Q: A tyrosine stands out among the helical side chains at this site on the regulatory protein MarR from Cellulosilyticum. The target sequence is: MAKQVAVDIQEIGPSKFIFAVLHVLANKIQGVADRGPGDISLKQWLLVIMILQFEEEPPTLTQVSEALGSSRQNVKQLALKLLDKGLIKMEKDSNDARILRLRVCPKCYEYFRGKLVYQEHFLELLYKDIPEEEIKVTARCLQRLLENIIKMEELVNGGYEI

The starting minibinder, 71 residues long, is: SSESLSRVFSRYISSFGSGGPFGRLAVIYLKYKRGEAKSEEEKEEVREEAREILEEFPNPADREEFLELLQ

Backbone model:
């Protein structure tokens, strides 16, 4: 009882609650997802999906890291595990051999159906008994938070100091 | 830096539906692997369906590698 996530949102304030819980929630989601069937982790699967979203040429480690909001070192470790399983390739850029680009291998399509079915069921359970309007409001808030953090990144990269 | 992260992220979010391009390709792959297309004409129809979905993929090499699975 004393260690439950039964936190009084009114006492803390909803913005502080959201700020504090995002990391805990993400970690718990990953932990539960990784106990499911399959031989690649949630983070490995999300990396595969992200690589496929880049237009014209395969992304670099830096581009994927920025898109996922994760460090290059963390993304590199995930990529090395996928490489070892034959699910991605790392190839030198045709114009600059110092740059490595990530490509998804066809073997990944053997995993896609099972992963998509599991993902749909996982999300059904995660959202069980939550009113649709609460989900919609939360999604809008998260979208606005994402927009704000991106603007803050631009300010910091432009030399803004607080 | 060279490609808009906003567009990449939008495609990323859209990928989580079963009706996205990855889900549709997985269905095609499993039908082919199960031997549901028996004649050469039926196999070519499966390949053509895959080619249409693969046009949603930005990298031509990814298209080629998938089509090799349907040989």
């Amino acid at each position: 009882m004393a260690k439950q996530v039964a936190v009084d949102i009114q006492e803390i304030g909803p913005s502080k609650f959201i700020f504090a819980v995002l990391h805990v929630l993400a970690n718990k989601i990953q932990g539960v997802a990784d106990r499911g069937p399959g031989d690649i982790s949630l983070k490995q699967w999300l990396l595969v999906i992200m690589i496929l979203q880049f237009e014209e040429e395969p992304p670099t480690l830096t581009q994927v890291s920025e898109a996922l909001g994760s460090s290059r070192q963390n993304v590199k470790q995930l990529a090395l595990k996928l490489l070892d399983k034959g699910l991605i390739k790392m190839e030198k850029d045709s114009n600059d051999a110092r740059i490595l680009r990530l490509r998804v291998c066809p073997k990944c399509y053997e995993y896609f159906r099972g992963k998509l079915v599991y993902q749909e069921h996982f999300l059904e359970l995660l959202y069980k008994d939550i009113p649709e309007e609460e989900i919609k409001v939360t999604a809008r808030c998260l979208q606005r938070l994402l927009e704000n953090i991106i603007k803050m990144e631009e300010l910091v990269n432009g030399g803004y100091e607080i | 830096s060279s490609e808009s992260l906003s567009r990449v992220f939008s495609r990323y979010i859209s990928s989580f539906g079963s009706g996205g391009p990855f889900g549709r390709l997985a269905v095609i792959y499993l039908k082919y692997k199960r031997g549901e297309a028996k004649s050469e004409e039926e196999k070519e129809e499966v390949r053509e369906e895959a080619r249409e979905i693969l046009e949603e993929f930005p990298n031509p090499a990814d298209r080629e590698e998938f089509l090799e699975l349907l040989q």

How do they meet?

A: The binder's first helix lies against target Ile49, Met50 and Gln53, its second against target Glu110 and Phe112, and its fourth against target Arg103 and that tyrosine, Tyr109. All structures and outcomes here are computed and would need experiments to confirm them.

Q: With the start as the working design, is binding diminished in the Y12E mutant?

A: Yes, predicted binding is diminished. Binder Tyr12, in the first helix, rests on target Ile49, Met50 and Gln53. The mutant cannot be placed reliably, but a charged carboxylate probably suits this largely hydrophobic patch poorly.

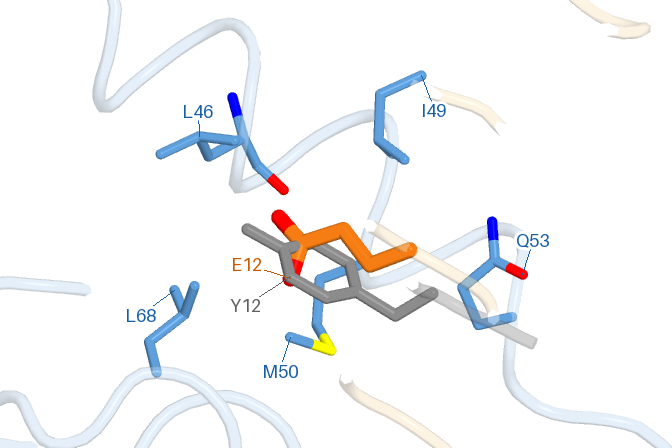
Y12E beside target Ile49, Met50 and Gln53, with the old side chain gray, the new one orange and target residues blue. Here and below, any dashes link polar atoms that lie close in one sampled model; the text follows the consensus of the predictions, so the two can differ.

Q: Is Y12L+A26S expected to increase affinity?

A: No change is expected. Binder Leu12 keeps the tyrosine's partners and adds target Leu46, suggesting that an aliphatic side chain can serve here. In the second helix, binder Ser26 trades alanine's contact with target Phe112 for packing and a backbone hydrogen bond to target Tyr109. Neither substitution is kept.

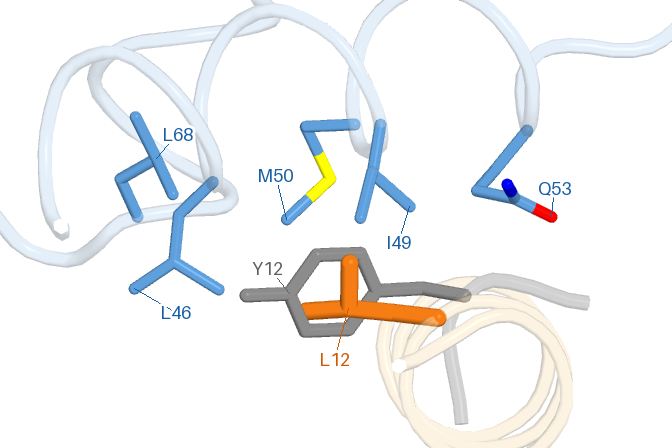
Y12L beside target Leu46, Ile49, Met50 and Gln53.

Q: If F22L+A61G were built, would it beat the working design at binding?

A: Probably not; they are predicted to be even. Binder Phe22, in the second helix, nestles against target Ile49, Leu52 and Phe112, while binder Ala61, in the fourth, grazes target Arg103. Both side chains shrink, but the mutant's placement is too uncertain to explain the tie.

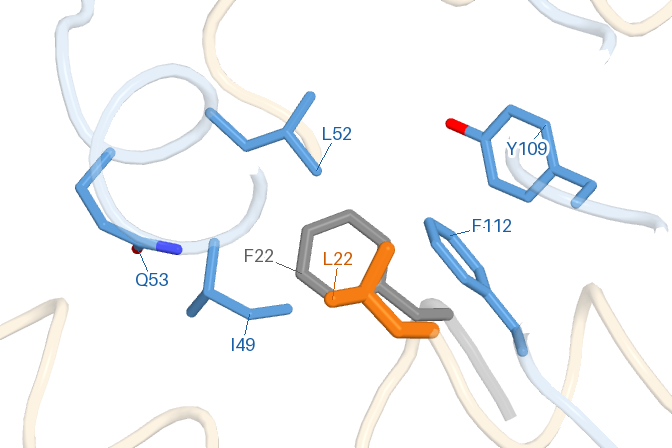
F22L beside target Ile49, Leu52 and Phe112.

Q: Does binding get worse or better with A61S?

A: Most likely neither, by the prediction. Serine turns the faint contact with target Arg103 into a hydrogen bond, which may only replace bonds to water. The working design stays as it is.

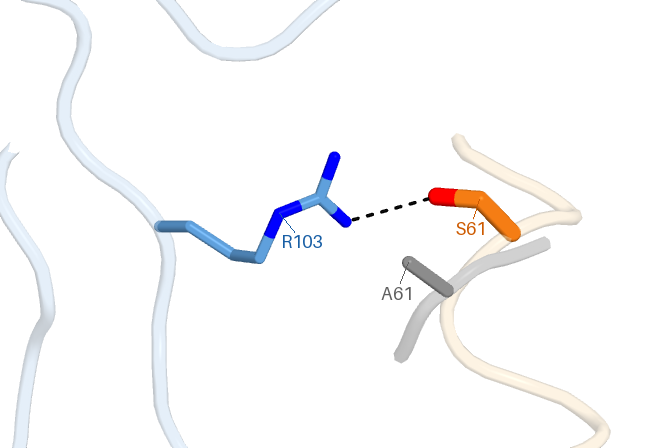
A61S beside target Arg103.

Q: Is binding diminished in the K33L mutant?

A: Yes, it is computed to weaken. Binder Lys33, in the second helix, only brushes target Glu110, and the mutant has no dependable pose. Losing a positive charge near that carboxylate is a plausible cause.

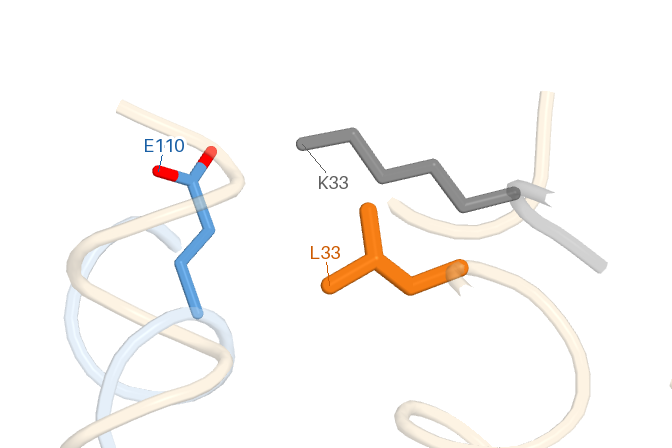
K33L laid onto the earlier pose, beside target Glu110.

Q: Is D62N expected to raise affinity?

A: No, it is expected to stay level. Binder Asp62, in the fourth helix, leans on target Leu52, whereas the neutral asparagine hydrogen-bonds to the backbone of target Val104. The exchange appears even, and aspartate stays.

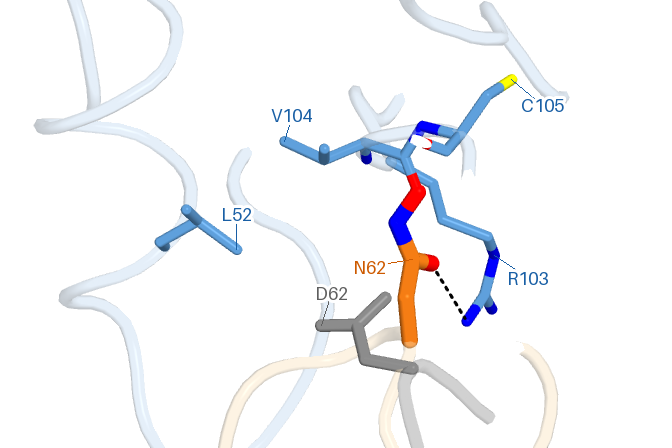
D62N beside target Leu52, Arg103 and Val104.

Q: Would D62V, if built, outdo the working design?

A: Probably not; it is predicted to fall short. No trustworthy pose shows whether valine keeps the contact with target Leu52. Since asparagine is tolerated, the position may prefer a polar side chain to a branched hydrophobic one.

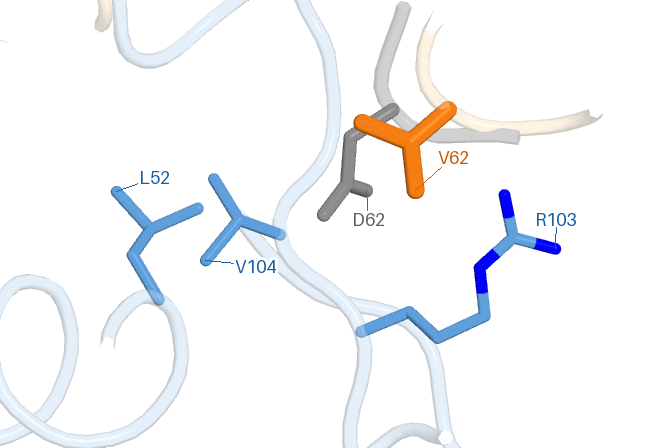
D62V laid onto the earlier pose, beside target Leu52, Arg103 and Val104.

Q: Is binding worse or better with A61K?

A: Better, the prediction says, and this becomes the working design. Where alanine hardly reaches target Arg103, binder Lys61 lies along it and hydrogen-bonds to it through its own backbone. Binder Asp62 also gains a salt bridge to that arginine. Lysine's long hydrocarbon stem may supply enough packing to outweigh the like charges.

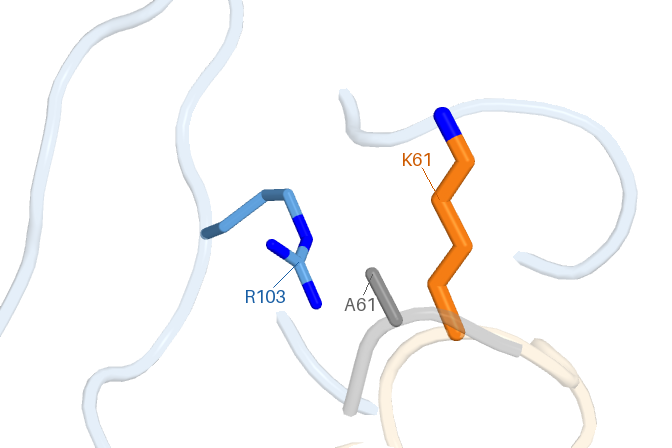
A61K beside target Arg103.

Q: Does K33E diminish binding?

A: Yes, predicted binding drops sharply. In the working design, binder Lys33 now forms a salt bridge with target Glu110. The mutant's pose is unresolved, but reversing the charge presumably turns attraction into repulsion, which fits the milder loss with uncharged leucine.

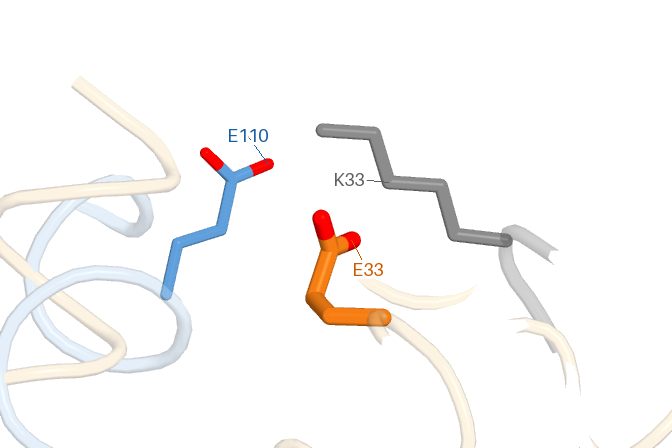
K33E laid onto the earlier pose, beside target Glu110.

Q: Is L30M expected to increase affinity?

A: No change is expected. Binder Leu30, in the second helix, touches target Arg113, and the longer methionine also reaches target Glu110. Elsewhere, binder Ser18 loses its hydrogen bond to target Glu120, so gains and losses may cancel. Leucine stays.

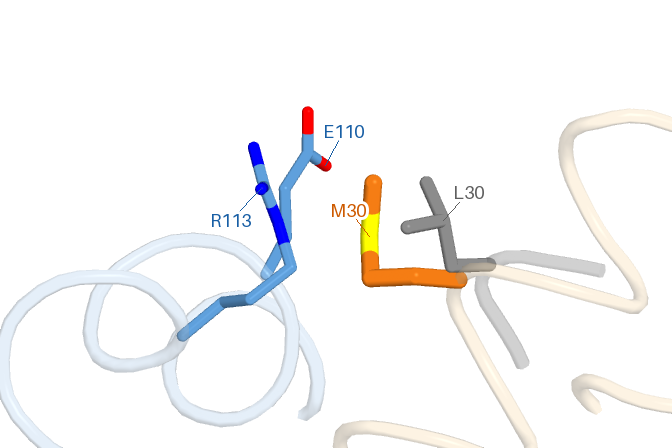
L30M beside target Glu110 and Arg113.

Q: Assuming F22S were built, would it bind better than the working design?

A: Probably not; it is modelled as weaker. Binder Phe22 now sits among target Trp45, Ile49, Leu52, Cys108, Tyr109 and Phe112. Serine retains only the last of these, and probably leaves this hydrophobic pocket underfilled.

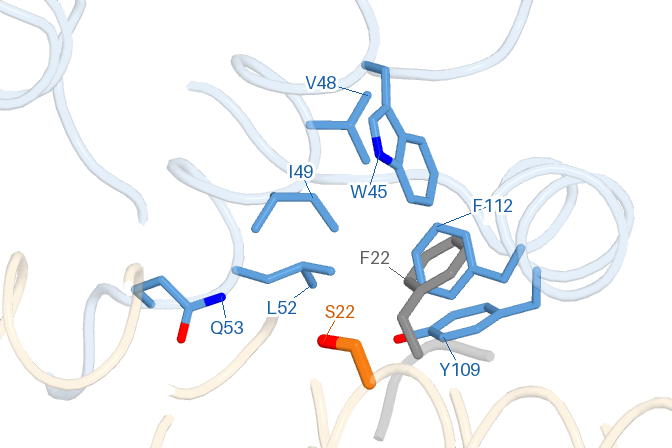
F22S beside target Trp45, Ile49, Leu52, Tyr109 and Phe112.

Q: Does binding get worse or better with G19N+F22L?

A: Far worse, by the prediction, with no reliable pose. Binder Gly19 lies in a loop without lasting target contact. Asparagine might strain that loop, and leucine might fill the Phe22 pocket less well. F22L is tolerated alongside A61G in the starting design, but neither substitution is isolated here, so the cause stays open.

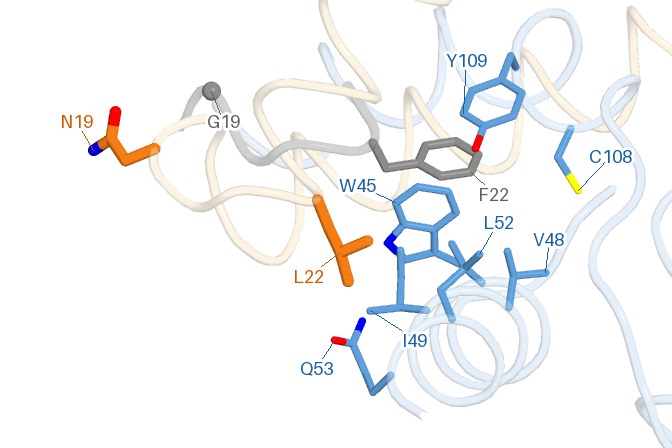
G19N+F22L laid onto the earlier pose, beside target Trp45, Ile49, Leu52 and Tyr109.

Q: Is binding diminished in the P60L mutant?

A: Yes, a decline is predicted. Binder Pro60, in the fourth helix, skims target Glu55, while leucine finds no steady partner. Binder Leu5 loses target Ala67, and binder Phe22 loses target Trp45. Proline may therefore matter through the binder's shape more than through direct contact.

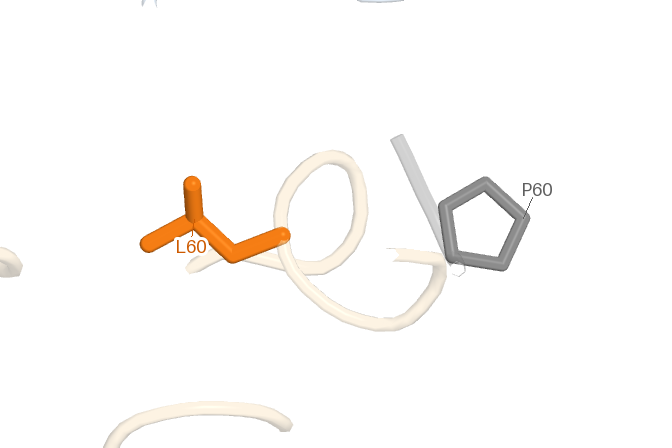
P60L with the old binder laid onto the new pose and no target residue close enough to draw.

Q: Is F9Q+P58L expected to raise affinity?

A: Yes, an increase is expected, and both substitutions join the working design. In the first helix, binder Phe9 touches target Leu146, whereas Gln9 rests on target Ala67 and hydrogen-bonds to its backbone. Binder Pro58, in a loop, lies over target Gln53, Phe54 and Glu55, whereas Leu58 meets the hydrophobic target Leu52. This mutant alone cannot divide the credit.

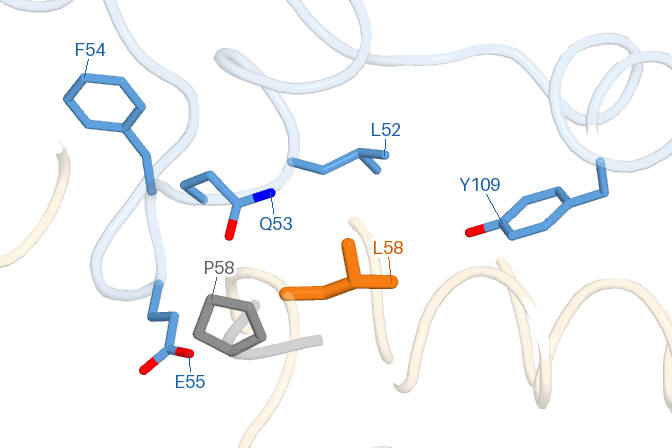
P58L beside target Leu52, Gln53, Phe54 and Glu55.

Q: If Y12F+L58P were built, would it beat the working design?

A: Probably not; its predicted binding is weaker. Binder Phe12 lacks the hydroxyl but keeps target Ile49 and Met50 and adds target Leu46. Binder Pro58 spreads from target Leu52 to Glu55. The broader contacts do not explain the loss, and either substitution could contribute.

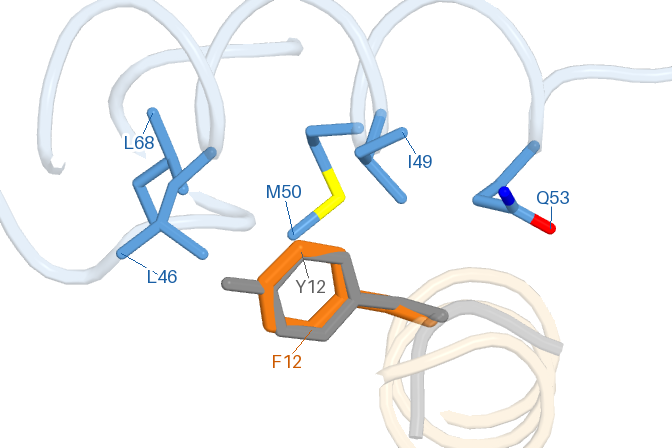
Y12F beside target Leu46, Ile49 and Met50.

Q: Is binding worse or better with L58P alone?

A: Much worse, as computed. Binder Pro58 gives up target Leu52 and returns to target Gln53, Phe54 and Glu55. This isolates the value of binder Leu58 when Gln9 is present, and suggests that a snug contact between leucines is worth more than proline's wider footprint.

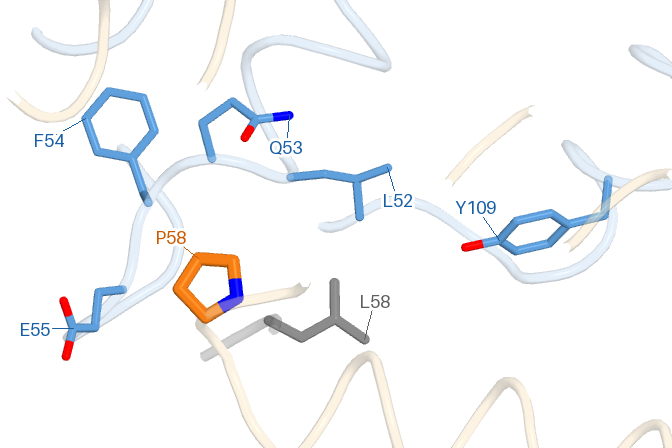
L58P beside target Leu52, Gln53, Phe54 and Glu55.

Q: Does D62N diminish binding in the present working design?

A: Yes, the predicted loss is large. Binder Asp62 now has a salt bridge to target Arg103, which a neutral amide cannot keep. The mutant's placement is uncertain, but that could explain why the same substitution is harmless in the starting design, which lacks the bridge.

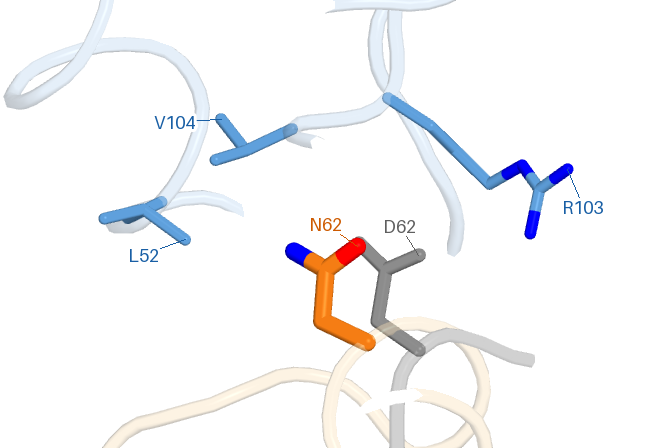
D62N beside target Leu52, Arg103 and Val104.

Q: Is S18P+L58P expected to increase affinity?

A: No, a steep decrease is expected. Binder position 18, in a loop, has no persistent target contact here as serine or proline. Binder Pro58 again forfeits target Leu52, and since L58P alone is similarly damaging, it is the likely cause.

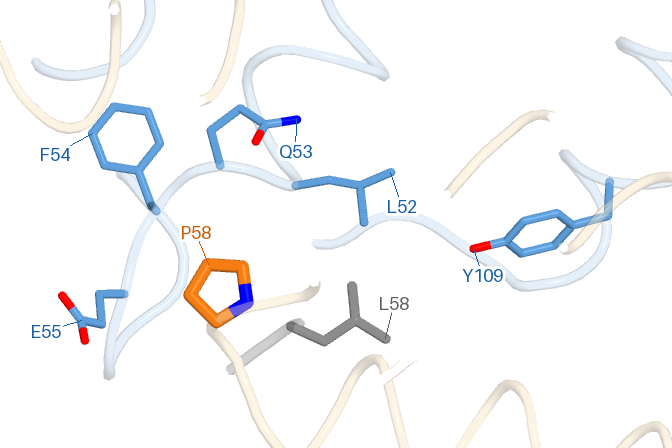
L58P beside target Leu52, Gln53, Phe54 and Glu55.

Q: Would S18P alone, if built, outdo the working design?

A: Most likely, yes; it is predicted to bind better and is carried forward. Neither residue holds the target steadily, so contacts do not explain the gain. Proline may stiffen the loop in a useful shape, though not enough to offset L58P.

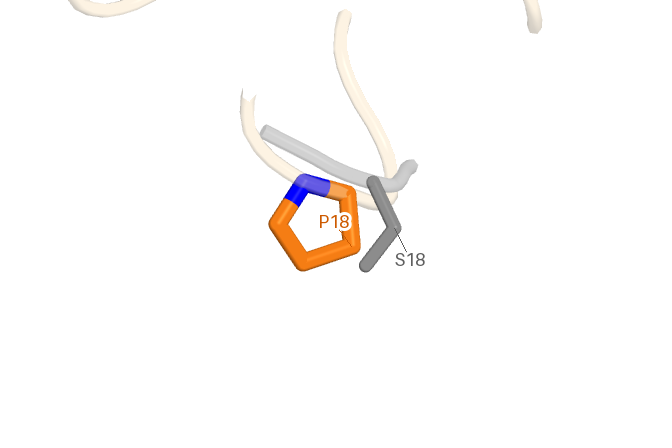
S18P, with no target residue close enough to draw.

Q: Which design is best overall?

A: The one carrying F9Q+S18P+P58L+A61K, which has a confidently modelled interface and is predicted to bind far better than the start. Its sequence is: SSESLSRVQSRYISSFGPGGPFGRLAVIYLKYKRGEAKSEEEKEEVREEAREILEEFLNPKDREEFLELLQ

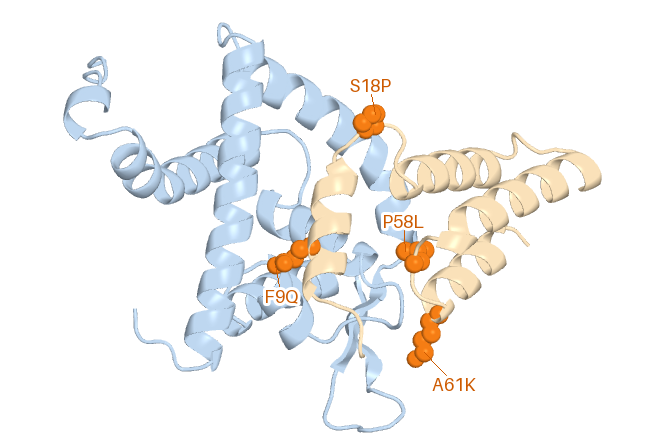
The whole final complex, with the target pale blue, the binder pale orange and the side chains that differ from the start as orange spheres.

Q: What does this target want from a binder?

A: The predictions favor a hydrophobic center: binder Tyr12 on target Ile49 and Met50, a bulky nonpolar residue such as binder Phe22 in the pocket by target Tyr109, and binder Leu58 against target Leu52. Around it they favor matched charges, with binder Lys33 facing target Glu110 and binder Asp62 facing target Arg103, and the long binder Lys61 alongside that arginine. They also favor proline at binder positions 18 and 60, despite little direct contact. Binder Gln9 reaches the target's backbone, though its separate benefit is unestablished.

On the binder, they argue against glutamate at 12 or 33, leucine at 33 or 60, serine at 22, the G19N+F22L pair, and proline at 58 alongside Gln9. Valine at 62 is disfavored, as is even asparagine once the salt bridge has formed.